Q: A tyrosine on a target loop sits between the heavy and light chains of this antibody Fv. The target is a DUF1508 domain-containing protein from Rhizocola hellebori, possibly just one domain of it.

Target: MAGIGPTGWTLEGRWWNGAYGRIARRDMWLYTNGYVWRVEARQGDGDAAVWSKQFTSEQLARELAAQMMARSGDQWRDLTSLVQSPPTAGR

Starting Fv, numbered sequentially along each chain: VH: EVQLQQPGPVLVKPGPSVKISCKASGFTFTSRLMHWVKQSHGKSLEWIGLVNINSGYTYYNQQFKGKATLTVDTSSSTAYMDLNSLTSEDSAVYYCTRVPHSDEPKIVWGTGTTVTVSS VL: QIVLTQSPALMAASPGEKVTITCSVSSSDSDNIIHWYQQKSETSPKPWIYGTSNLHSGVPVRFSGSGSGTSYSLTISSMEAEDAATYYCQQANSVPLTFGGGTKLEIK

What surrounds that tyrosine?

A: Target Tyr35 lies against heavy-chain His35 and Ile107 and light-chain Ala92 and Leu97, and hydrogen-bonds with heavy-chain Thr97. All structures and binding effects here are computed estimates, still needing confirmation by experiment.

Q: The first round swaps heavy-chain Ser55 to Phe, Tyr57 to Trp and Tyr59 to Met in CDR-H2, plus light-chain Asn93 to Tyr in CDR-L3. Tighter or looser binding?

A: Looser, by prediction. Originally Ser55 grazes target Pro87 and Thr88, the tyrosines lie by target Gly8, and Asn93 hydrogen-bonds to target Gln54. The variant has no reliable placement, so no single swap can be blamed. The starting design remains the reference, the best so far.

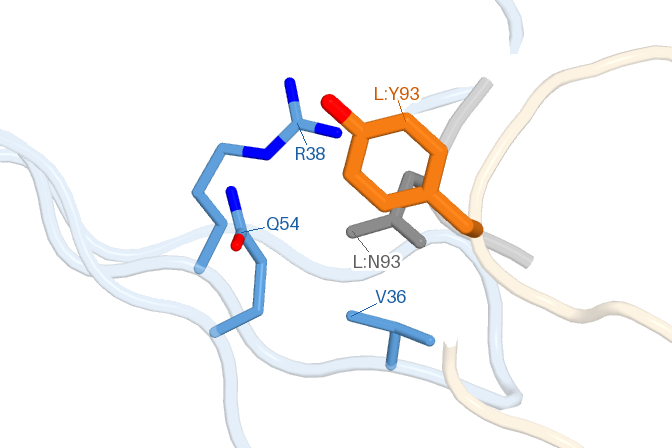
Light-chain Asn93 to Tyr near target Val36, Arg38 and Gln54, with the old side chain gray, the new orange and the target blue. The close-ups each come from a single predicted structure, whose polar contacts are dashed; only those that persist from model to model count as bonds in the text.

Q: Does light-chain Val95 to Trp, in CDR-L3, weaken binding?

A: No, it is predicted to strengthen it. Valine rests on target Gly8 and Trp9. Tryptophan keeps both, reaches target Asn33 and hydrogen-bonds to the target Thr7 backbone, so a broad ring with an NH donor seems to suit this loop. Heavy-chain Tyr57 also settles onto Gly8, and light-chain His35 onto target Tyr35, though heavy-chain Thr97 loses its hydrogen bond. Trp95 joins the reference.

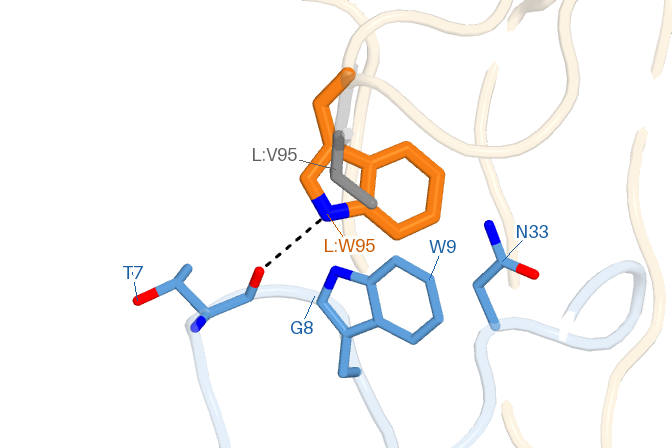
Light-chain Val95 to Trp beside target Thr7, Gly8, Trp9 and Asn33.

Q: Suppose someone swaps heavy-chain His35 to Ile and Tyr57 to Gln, with light-chain Asp31 to Phe and Ala92 to Ile. Is that an upgrade?

A: No, a large predicted downgrade. In the reference, His35 of CDR-H1 and the Ala92 backbone both hydrogen-bond to target Asn33. Tyr57 bonds to the target Gly8 backbone, and the Asp31 backbone, in CDR-L1, to target Gln54. Isoleucine cannot replace histidine's bond, but with no dependable model of the complex, that is only one possible cause.

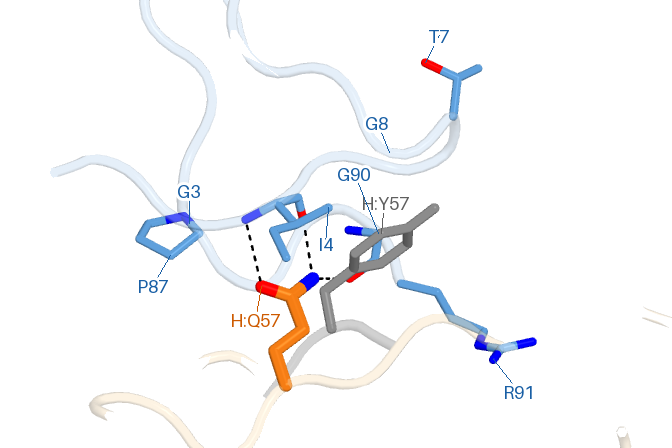
Heavy-chain Tyr57 to Gln near target Thr7, Gly8 and Pro87.

Q: Tighter or looser after heavy-chain Val99 to Leu, in CDR-H3, and light-chain Trp95 to Gln?

A: Much looser, the prediction says. Val99 nestles against target Gly34 and Tyr35, where leucine may be too long, and glutamine lacks the ring that covers target Gly8 and Trp9. The variant's position is uncertain, and either swap could be responsible.

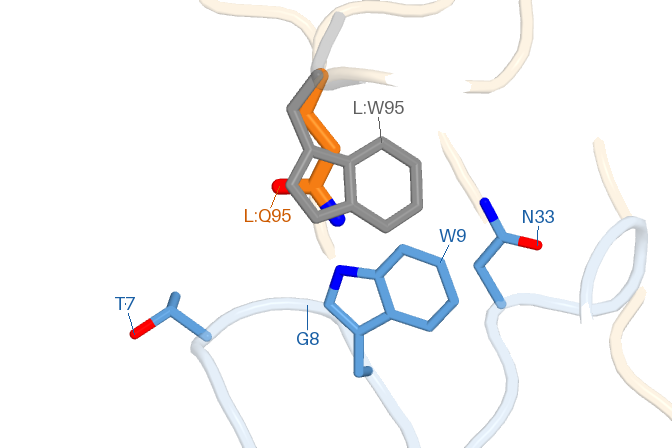
Light-chain Trp95 to Gln, overlaid on the reference pose, with target Thr7, Gly8, Trp9 and Asn33.

Q: Does light-chain Trp95 to Gly, alone, weaken binding?

A: Yes, it is predicted to. Glycine makes no lasting contact with the loop that tryptophan covers, and heavy-chain Tyr57 lets go of target Gly8. New hydrogen bonds from heavy-chain Asp103 to the backbone of target Glu58 and Gln59 apparently cannot compensate. Trp95 stays.

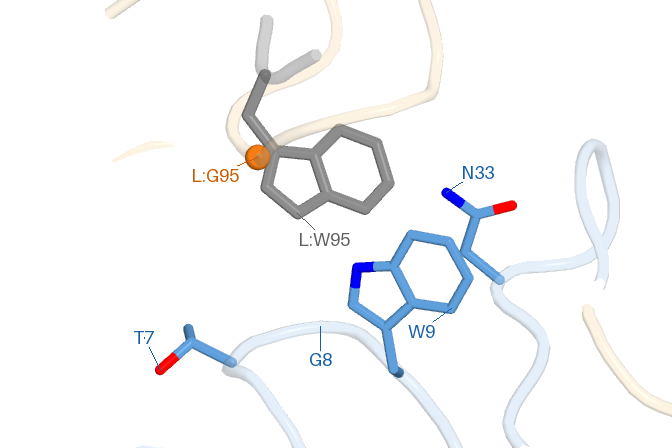
Light-chain Trp95 to Gly beside target Thr7, Gly8, Trp9 and Asn33.

Q: Would heavy-chain Ile107 to Leu, in CDR-H3, be an upgrade?

A: No, a steep computed downgrade. Isoleucine leans on target Tyr35, while the leucine variant cannot be placed with confidence. The two are equal in size and similarly hydrophobic, so the position of the branch probably matters, either against Tyr35 or in shaping the binder's loop.

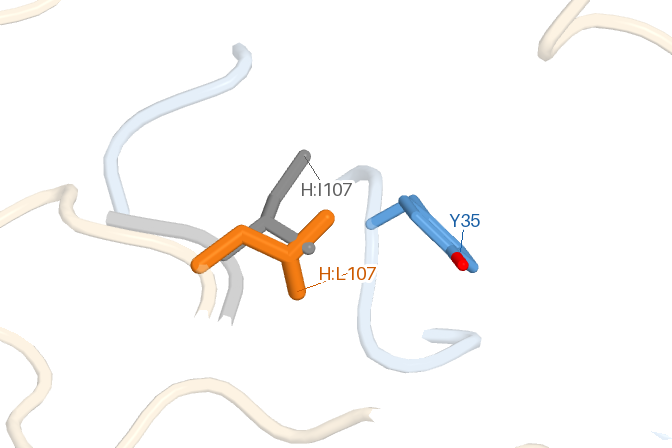
Heavy-chain Ile107 to Leu, overlaid on the reference pose, with target Tyr35.

Q: Tighter or looser with light-chain Gln90 to Ala and Ala92 to Glu, both in CDR-L3?

A: Far looser, as modelled. In the reference, Gln90 skims target Tyr35 and Ala92 sits against it. No trustworthy arrangement emerges for the variant. Burying a charge beside that ring could be costly, as could the gap left by glutamine.

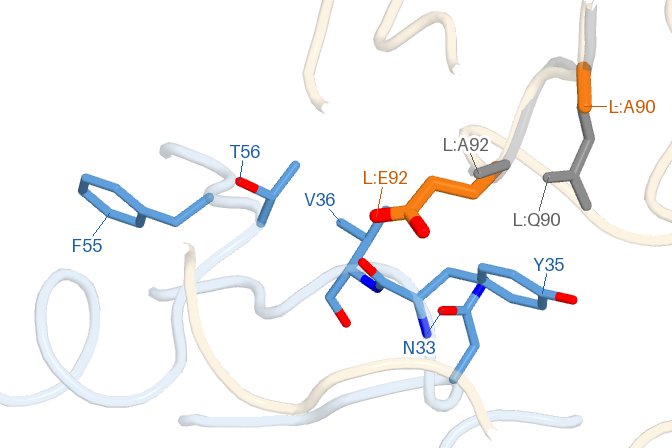
Light-chain Gln90 to Ala and Ala92 to Glu, overlaid on the reference pose, near target Asn33, Tyr35 and Val36.

Q: Do heavy-chain Tyr57 to Phe and Ser102 to Thr weaken binding?

A: Yes, sharply in the prediction. Tyr57 hydrogen-bonds to the target Gly8 backbone, and phenylalanine lacks the hydroxyl for that. Ser102, in CDR-H3, only brushes target Glu58, but threonine's branch might constrain the binder's loop. The variant's placement is too doubtful to separate these ideas.

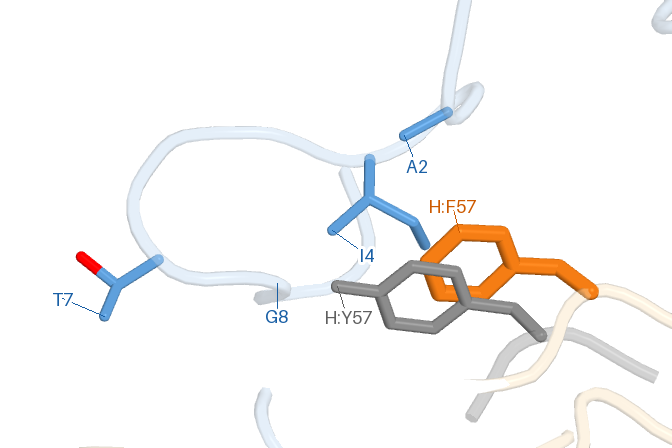
Heavy-chain Tyr57 to Phe near target Ile4, Thr7 and Gly8.

Q: Suppose heavy-chain His101 goes to Tyr, in CDR-H3, and light-chain Ala92 to Val. An upgrade?

A: Yes, a predicted upgrade. Tyr101 still lies against target Glu58, though without histidine's hydrogen bond. Val92 keeps the backbone bond to target Asn33 and the contact with target Tyr35, while light-chain Tyr50 leaves target Thr56. Slightly fuller packing is plausible, but these contacts don't explain the gain or say which swap earns it. Both enter the reference.

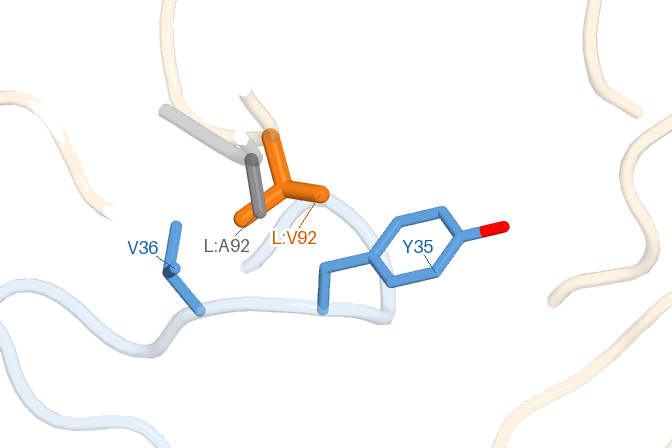
Light-chain Ala92 to Val beside target Tyr35 and Val36.

Q: Tighter or looser after heavy-chain Arg32 to Lys, Leu33 to Pro, His35 to Gly and Thr58 to Ser?

A: Predicted to be much looser. Thr58, in CDR-H2, has no regular target partner, but the CDR-H1 residues do. Arg32 forms a salt bridge with target Glu12, Leu33 covers target Thr32 through Gly34, and His35 holds target Asn33 and Tyr35. The variant has no convincing fit. Lysine keeps the charge, so proline and glycine are likelier suspects, though neither is isolated.

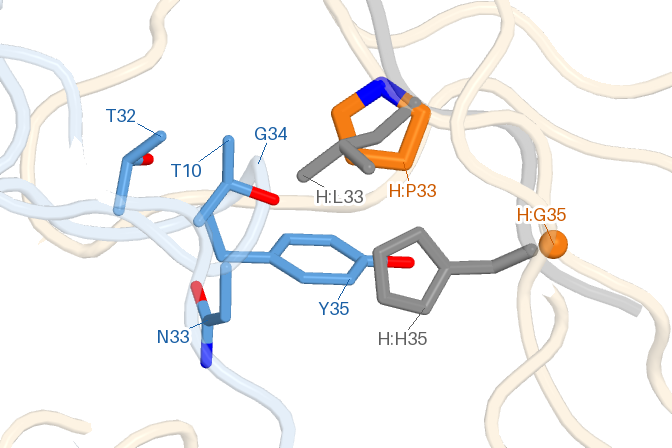
Heavy-chain Leu33 to Pro and His35 to Gly, overlaid on the reference pose, with target Thr10 and Thr32 through Tyr35.

Q: Does light-chain Gln90 to Trp weaken binding?

A: Yes, the predicted loss is large. Tryptophan presses on target Tyr35 where glutamine hardly reaches it, and heavy-chain Thr97 regains its hydrogen bond, but light-chain His35 loses contact with that tyrosine. The bulky ring may disturb an already fitted pocket, so added contact need not help.

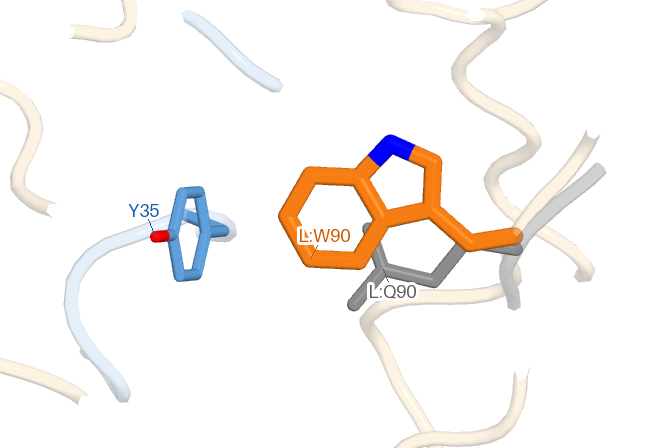
Light-chain Gln90 to Trp beside target Tyr35.

Q: Would light-chain Asn93 to Asp be an upgrade?

A: No, a predicted downgrade. Both residues bond through their backbone to target Arg38, and aspartate adds packing and a hydrogen bond with target Gln54. The contacts don't account for the loss. Perhaps stripping water from the new charge costs more than it returns.

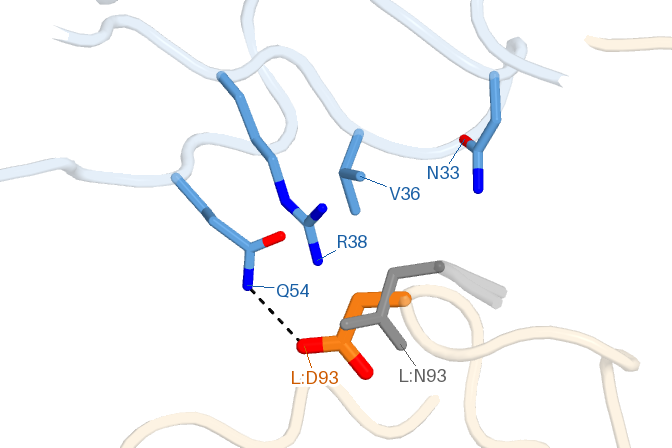
Light-chain Asn93 to Asp near target Asn33, Val36, Arg38 and Gln54.

Q: Tighter or looser after heavy-chain Pro100 to Glu, Ser102 to Gly, Asp103 to Tyr and Lys106 to Arg, all in CDR-H3?

A: Tighter, by prediction. Ser102 has no persistent contact in the reference, whereas the Gly102 backbone hydrogen-bonds with target Ser57, Glu58 and Gln59, at the start of a helix. Tyr103 keeps aspartate's backbone bond to Ser57, lies along target Gln59, Leu60 and Glu63, and hydrogen-bonds to Glu63. Glycine plausibly lets the loop approach, while tyrosine replaces a negative charge near an acidic helix. Positions 100 and 106 stay off the target. All four swaps carry forward, with credit unassigned.

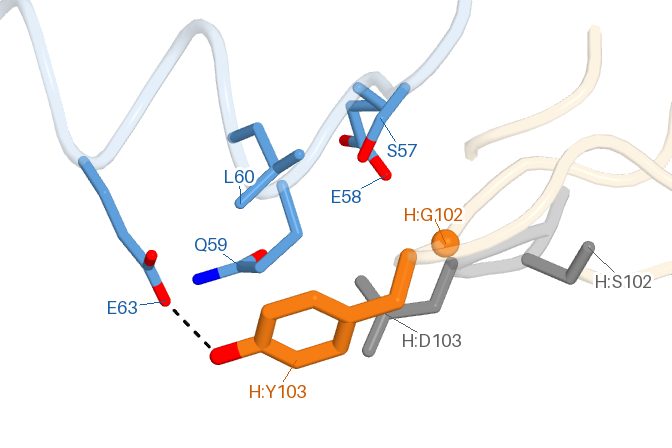
Heavy-chain Ser102 to Gly and Asp103 to Tyr with target Ser57 through Leu60 and Glu63.

Q: Do heavy-chain His35 to Ser and Thr97 to Ile, at the base of CDR-H3, weaken binding?

A: Yes, greatly, as computed. Serine loses histidine's bond to the target Asn33 backbone and scarcely reaches target Tyr35, which position 97 only grazes before and after. Heavy-chain Tyr57 also stops packing on target Gly8. Losing histidine is the likelier cause, although it is never swapped alone.

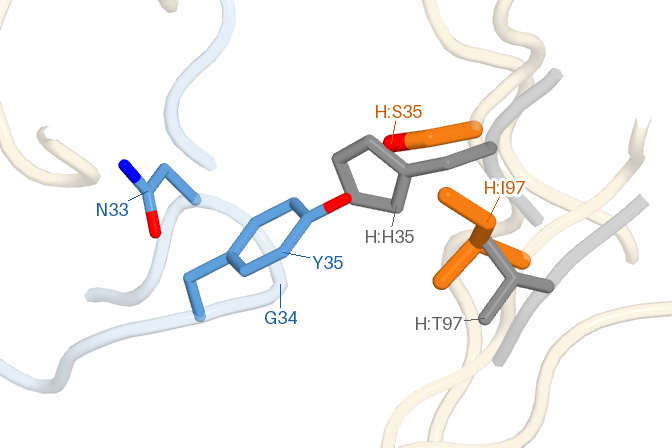
Heavy-chain His35 to Ser and Thr97 to Ile near target Asn33, Gly34 and Tyr35.

Q: Suppose someone swaps light-chain Leu97 to Tyr, in CDR-L3. An upgrade?

A: No, a large predicted downgrade. Leucine fits against target Tyr35, and with tyrosine there the binding arrangement becomes uncertain. A longer, rigid ring with a polar tip probably overfills the space.

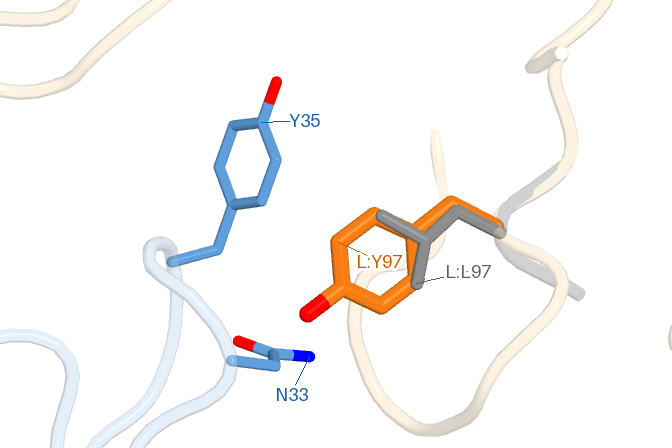
Light-chain Leu97 to Tyr, overlaid on the reference pose, with target Asn33 and Tyr35.

Q: Which design comes out best?

A: The reference from round thirteen, with light-chain Val92 and Trp95 and heavy-chain Glu100, Tyr101, Gly102, Tyr103 and Arg106. It is predicted to bind far better than the start, with a confidently modelled interface.

Final Fv: VH: EVQLQQPGPVLVKPGPSVKISCKASGFTFTSRLMHWVKQSHGKSLEWIGLVNINSGYTYYNQQFKGKATLTVDTSSSTAYMDLNSLTSEDSAVYYCTRVEYGYEPRIVWGTGTTVTVSS VL: QIVLTQSPALMAASPGEKVTITCSVSSSDSDNIIHWYQQKSETSPKPWIYGTSNLHSGVPVRFSGSGSGTSYSLTISSMEAEDAATYYCQQVNSWPLTFGGGTKLEIK

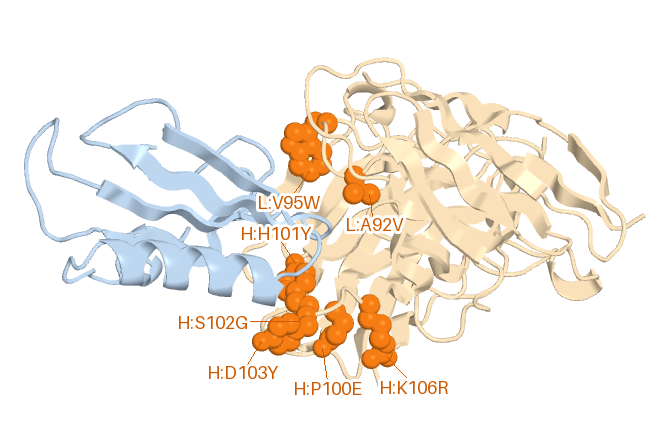
The whole complex, with the target pale blue, the binder pale orange and side chains that differ from the start as orange spheres.

Q: What does this target want from a binder?

A: The predictions favor a closely fitted pocket around target Asn33 to Tyr35: histidine at heavy-chain 35 for the backbone bond, and modest aliphatic side chains at heavy-chain 99 and light-chain 92 and 97. For the target's Thr7 to Trp9 loop, they favor tryptophan at light-chain 95, supported by heavy-chain Tyr57 and Tyr59. At the target helix, they favor glycine at heavy-chain 102 flanked by tyrosines, though that evidence comes from combined swaps. Heavy-chain Arg32 supplies a positive charge for target Glu12.

They disfavor large aromatics at light-chain 90 or 97, glycine at light-chain 95, aspartate at light-chain 93, and even leucine for heavy-chain Ile107. Overall, they favor adding rings at the edges of the site while preserving the fit around target Tyr35.